Side-chain edits at a modelled interface between a nanobody and an LSM domain-containing protein

The target was an LSM domain-containing protein, represented by this sequence: MKLWEYVGKKIKVTCIEGETIQGKCNGYTQELDNEPEIASITIDAGDIDYEIYENEIAKIEIVE

The starting binder was a nanobody (VHH), numbered sequentially along its chain: EVQLVESGGRLVRTGGSLRLSCAASGFIDSIRYIGWFRQAPGKEREVVAAISMRIHLRWHADFVKGRFTISRDNAKNTVYLQMNSLKPEDTAVYYCAASLLLQPHRESDFAYWGQGTQVTVSS

All structures and binding outcomes were predictions drawn from computed models of the interface, and none was measured.

The first step made the edit Leu57Tyr in the binder's CDR2 loop, and the variant underperformed the starting design in silico. Neither molecule could be placed reliably on the target, so there were no contacts to explain the difference. The starting design remained the incumbent, the best design so far and the basis for the next edit.

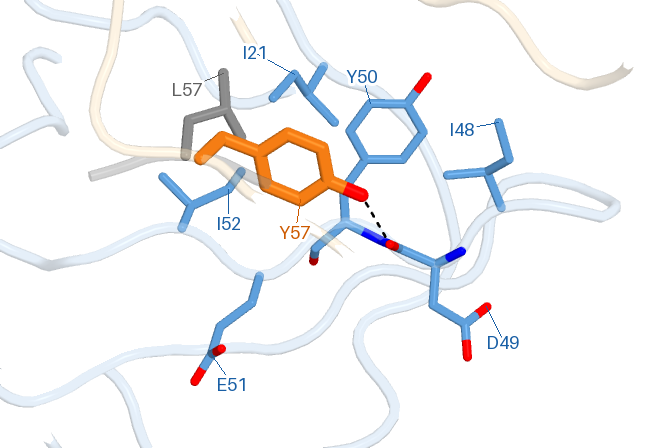
Binder edit Leu57Tyr, with the old side chain in gray, the new one in orange, and target residues Ile21 and Ile48 to Ile52 in blue. The close-ups each come from a single predicted structure, whose polar contacts are dashed; the discussion ignores those that don't recur across predictions.

Gln103Asn, in CDR3, was predicted to boost binding. The edit kept the amide but shortened the side chain by one methylene group, and the binder now took up a defined position, with Asn103 just grazing the target's Glu19. So light a contact hardly explained the gain, although the shorter residue may have helped the loop to settle. This variant became the incumbent.

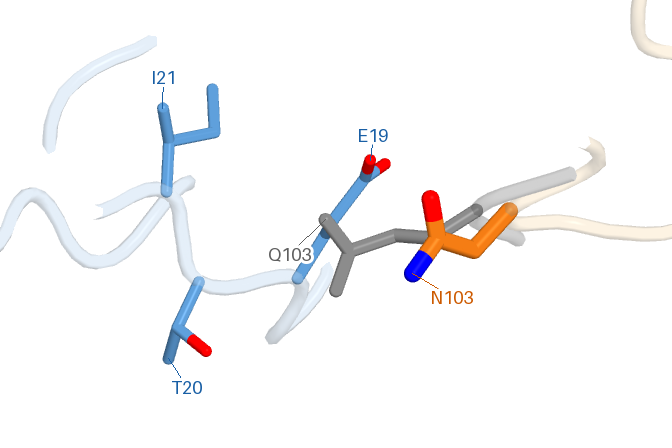
Binder edit Gln103Asn beside target residues Glu19, Thr20 and Ile21.

With Tyr33Leu, in CDR1, predicted binding was greatly reduced. The incumbent's Tyr33 formed a hydrogen bond with the target's Glu19, whereas the leucine variant had no dependable binding mode. Leucine lacks both the hydroxyl and the aromatic ring of tyrosine, and either loss could have mattered beside this glutamate. Tyr33 was kept.

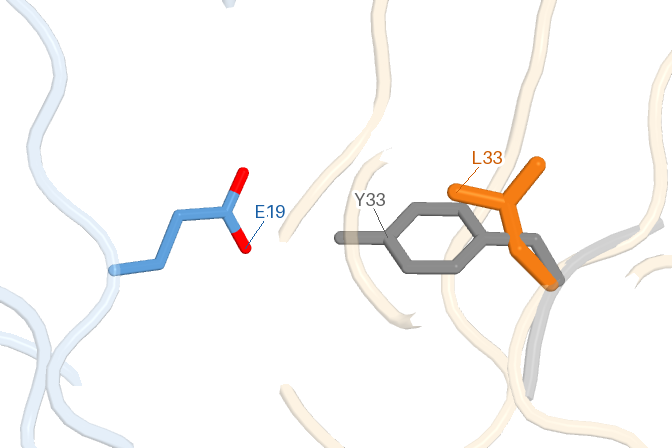
Binder edit Tyr33Leu, laid onto the earlier design's pose, with target residue Glu19.

The next step, Arg58Asn in CDR2, underperformed in silico. Arg58 had lain against the target's Glu51, joined to it by a backbone-to-backbone hydrogen bond and a salt bridge. With asparagine there, the binder's placement became uncertain, plausibly because a short, neutral side chain could not replace the charge pairing. The edit was discarded.

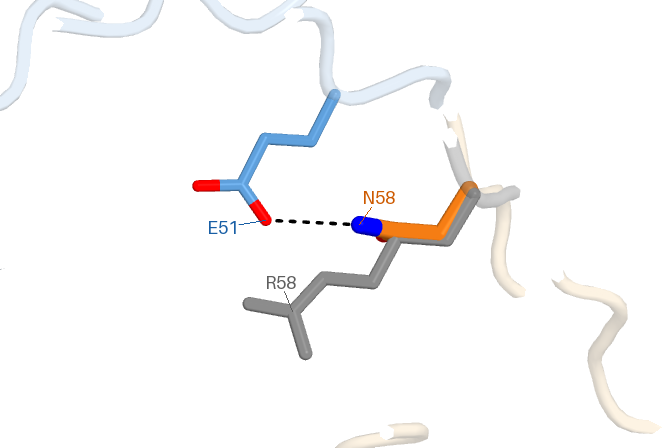
Binder edit Arg58Asn with target residue Glu51.

Predicted binding improved with His105Met, in CDR3. Histidine had rested against the target's Ile48 and hydrogen-bonded to its Tyr50; methionine kept only the Ile48 contact. Elsewhere, the binder's Leu57 gained packing against target Glu19, and its Leu102 against target Gly18. A flexible, nonpolar neighbor for Ile48, together with closer seating of the loops, may have outweighed the lost hydrogen bond. Met105 joined Asn103 in the incumbent.

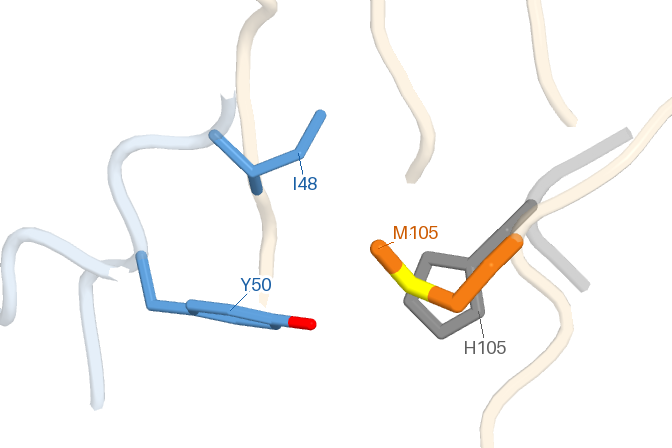
Binder edit His105Met near target residues Ile48 and Tyr50.

Trp59Val, in CDR2, was predicted to diminish binding. Valine touched the target's Ile48 and Tyr50, as tryptophan had, and the binder's Leu57 even gained a contact with that tyrosine. The contacts alone therefore did not account for the decline, though a small, β-branched side chain may have covered this hydrophobic patch less fully. The incumbent stood.

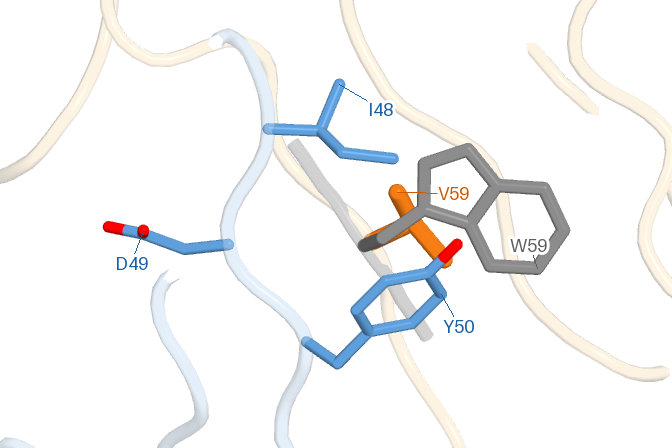
Binder edit Trp59Val with target residues Ile48, Asp49 and Tyr50.

The Arg58Thr variant underperformed the incumbent in silico. Threonine preserved the main-chain hydrogen bond with the target's Glu51, but gave up the salt bridge and packing that arginine had supplied. This suggested that the long, positively charged side chain contributed something beyond the backbone pairing, and Arg58 stayed.

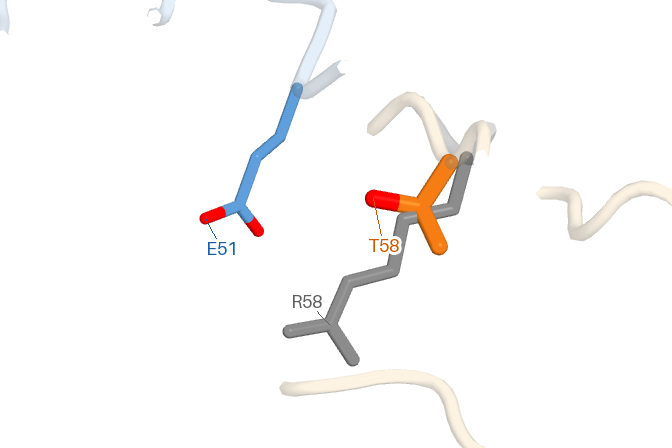
Binder edit Arg58Thr beside target residue Glu51.

Arg32Tyr in CDR1 and Arg58Lys in CDR2 were made together, and the pair sharply reduced predicted binding. In the incumbent, Arg32 only brushed the target's Glu17 and Glu19, while Arg58 held its salt bridge to target Glu51. The double variant yielded no trustworthy complex. One edit removed a positive charge near acidic residues, and the other kept a charge but exchanged the broad guanidinium group for an amine. Their effects could not be separated, and neither was retained.

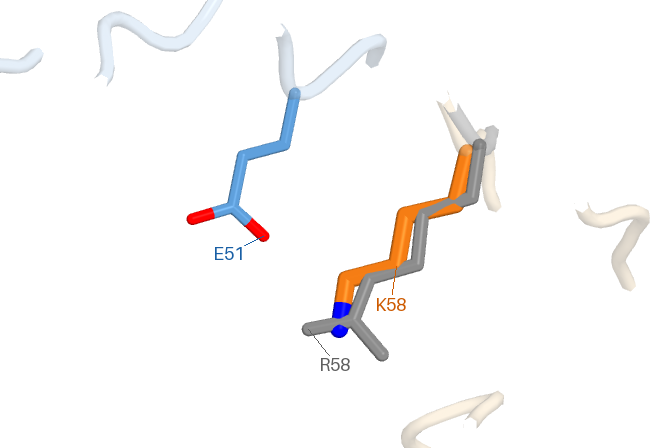
Binder edit Arg58Lys with target residue Glu51.

Leu57Tyr was then tried on the current incumbent, and it underperformed in silico by a wide margin. Leu57 had nestled among the target's Glu19, Ile21 and Ile52, but with tyrosine the binder lost its defined orientation. A larger, rigid ring with a polar tip probably fitted poorly into a site lined in part by isoleucines. Leucine remained.

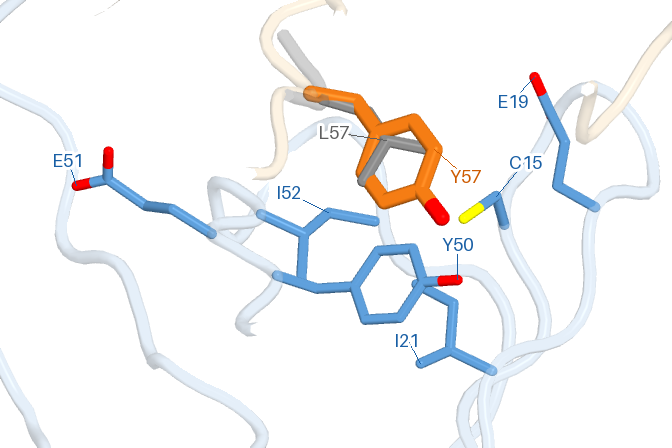
Binder edit Leu57Tyr among target residues including Glu19, Ile21 and Ile52.

Trp59Tyr left predicted binding essentially unchanged. Tyrosine took over the packing against the target's Ile48 and Tyr50, although the binder's Leu102 lost its contact with target Gly18. One aromatic side chain apparently stood in for another on this patch, but without a clear advantage it did not displace the incumbent.

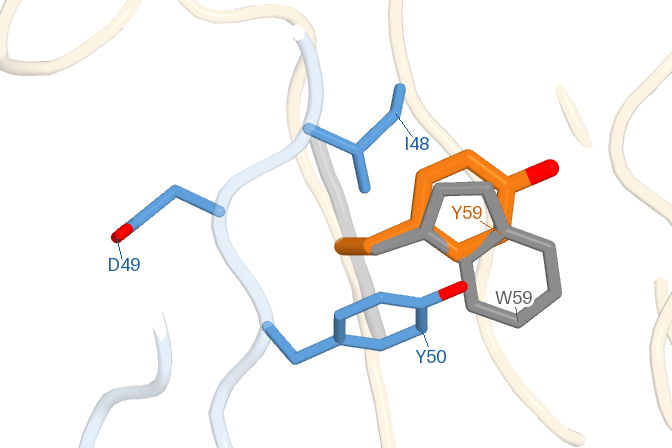
Binder edit Trp59Tyr near target residues Ile48, Asp49 and Tyr50.

Leu57Phe was predicted to diminish binding severely. Leucine's contacts with the target's Glu19, Ile21 and Ile52 again gave way to a complex that could not be modelled with confidence. Because phenylalanine has no hydroxyl, the bulk and flat shape of the ring became the likelier explanation for both aromatic variants. Hydrophobicity alone did not seem sufficient, and the edit was dropped.

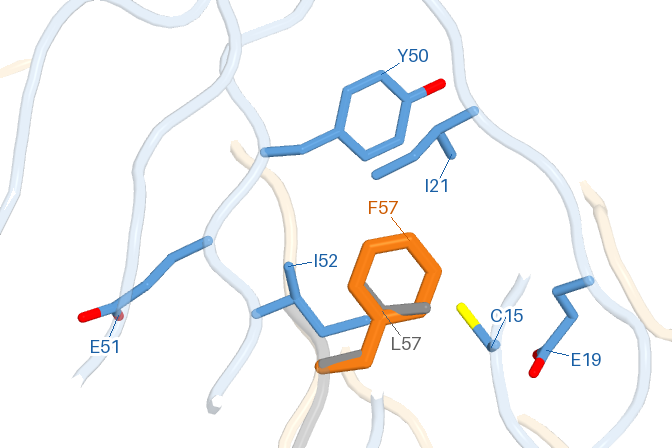
Binder edit Leu57Phe among target residues including Glu19, Ile21 and Ile52.

In the following step, Trp59Met outperformed the incumbent in silico. Methionine maintained the contacts with the target's Ile48 and Tyr50, and the binder's Leu57 now reached that tyrosine too. Valine had produced the same additional contact with the opposite outcome, so that contact alone could not explain the gain. The longer, more pliable methionine may have conformed better to the patch. Met59 was carried forward.

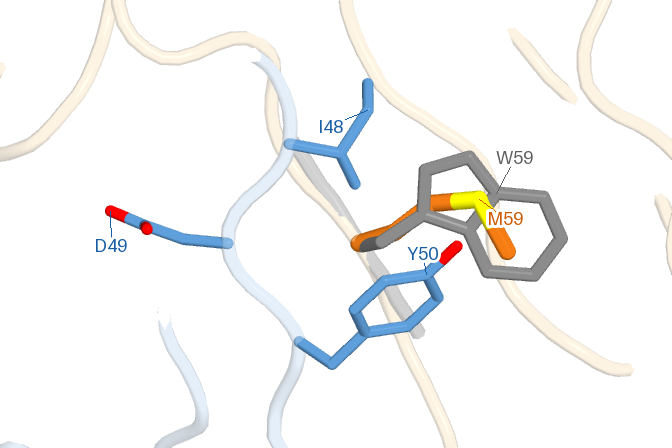
Binder edit Trp59Met with target residues Ile48, Asp49 and Tyr50.

Predicted binding fell steeply with Tyr33Val. The hydrogen bond to the target's Glu19 disappeared, and valine made no persistent contact with the target. Taken with the leucine variant, this implied that shorter aliphatic side chains could not supply the reach, shape or polarity of tyrosine. The incumbent was retained.

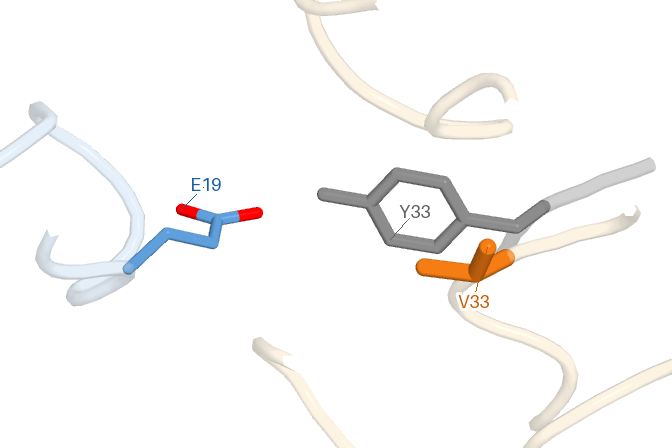
Binder edit Tyr33Val beside target residue Glu19.

Tyr33Ser, combined with Leu102Ile in CDR3, underperformed heavily in silico. Serine, despite its hydroxyl, lost the bond to target Glu19 and found no stable partner. Ile102 lay against the target's Glu17 and Glu19, where leucine had met Gly18 and Glu19. The binder's Asn103 gained packing and a hydrogen bond with target Tyr50, but its Ile55 parted from target Cys15, and its Leu57 from target Glu19 and Tyr50. Earlier results made the removal of Tyr33 the likelier cause, although this step did not isolate it. The pair was set aside.

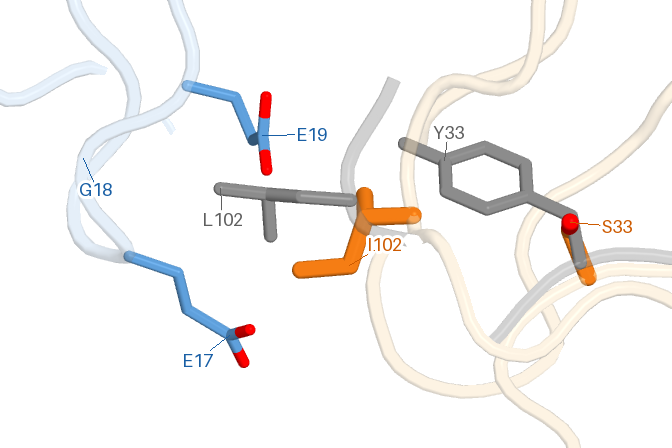
Binder edits Leu102Ile and Tyr33Ser with target residues Glu17, Gly18 and Glu19.

Leu102Ile was next paired with Pro104Gly, also in CDR3, and predicted binding improved. Isoleucine kept leucine's contacts with the target's Gly18 and Glu19, and neither proline nor glycine engaged the target consistently. The binder's Ile55 gained packing against target Glu19, while its Tyr33 lost the hydrogen bond to that residue and its Asp62 came near the similarly charged target Asp47. These shifts did not readily explain the gain, though they suggested that Tyr33 offered more than its hydrogen bond. Glycine may have relaxed the loop, but neither edit could be credited alone. Both entered the incumbent.

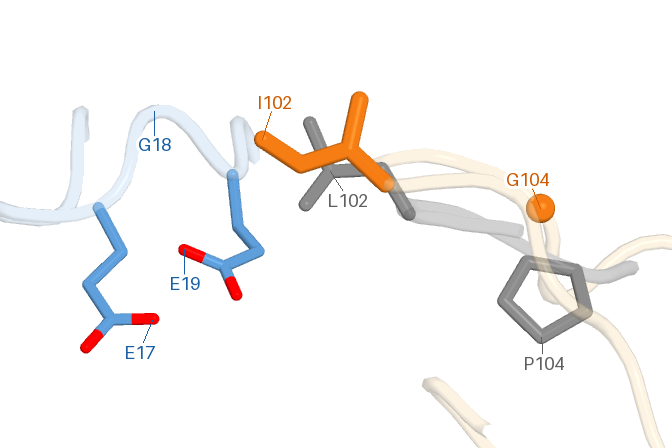
Binder edits Leu102Ile and Pro104Gly with target residues Glu17, Gly18 and Glu19.

Met59Trp, a return to the starting residue, was predicted to boost binding. Both side chains rested on the target's Ile48 and Tyr50, and the differences lay elsewhere. The target's Glu19 recovered its hydrogen bond with binder Tyr33 and now packed against the binder's Asn103 and Met105 in place of Ile55 and Ile102. The close approach of like charges between binder Asp62 and target Asp47 also disappeared. The preference between methionine and tryptophan thus appeared to depend on the CDR3 sequence, and Trp59 was adopted.

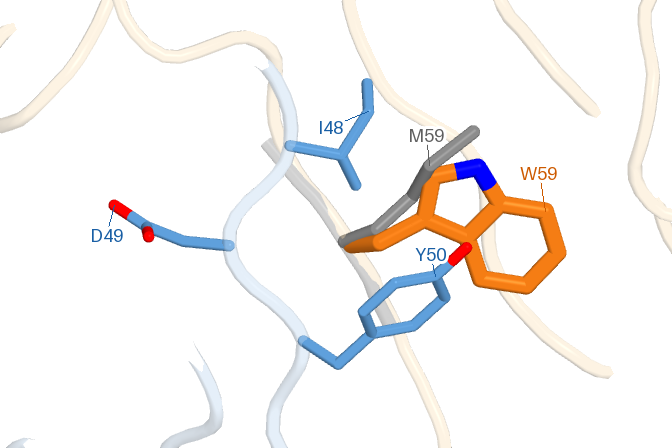
Binder edit Met59Trp near target residues Ile48, Asp49 and Tyr50.

This variant was the best design overall. It differed from the start by Leu102Ile, Gln103Asn, Pro104Gly and His105Met, all in CDR3, had a confidently modelled interface, and far outperformed the starting nanobody in silico.

Its sequence was: EVQLVESGGRLVRTGGSLRLSCAASGFIDSIRYIGWFRQAPGKEREVVAAISMRIHLRWHADFVKGRFTISRDNAKNTVYLQMNSLKPEDTAVYYCAASLLINGMRESDFAYWGQGTQVTVSS

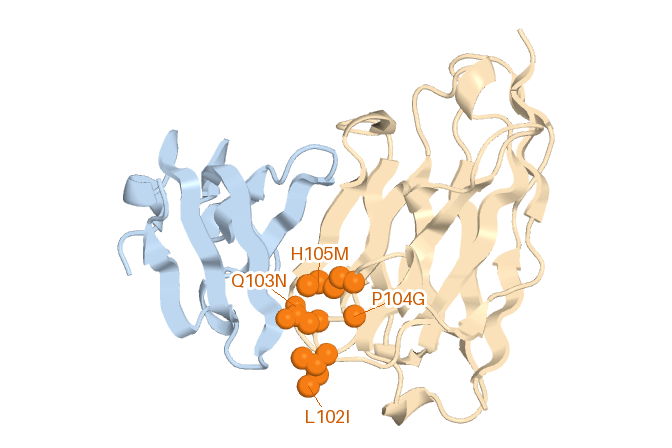
The whole final complex, with the target in pale blue, the binder in pale orange and the side chains that differ from the start as orange spheres.

Taken together, the predictions favored a binder that paired its backbone with the target's. In the final model, binder His56, Arg58, His60 and Asp62 made main-chain hydrogen bonds with target Tyr53, Glu51, Asp49 and Asp47, respectively. Along this stretch of the binder, the preferred side chains were an aliphatic leucine at 57 against target Ile21 and Ile52, an arginine at 58 to pair with target Glu51, and a large, mostly nonpolar residue at 59 over target Ile48 and Tyr50.

The acidic patch at target Glu17 and Glu19 was met by salt bridges from binder Arg32, a residue never edited alone, and by packing and a hydrogen bond from binder Tyr33. In CDR3, the predictions favored asparagine at 103, which ultimately hydrogen-bonded to the backbone of target Thr20, methionine at 105, which ended against target Glu19, and Ile102 with Gly104 as a pair. On the binder, they argued against smaller replacements for Tyr33, aromatic rings at 57, short neutral residues at 58 and a side chain as small as valine at 59.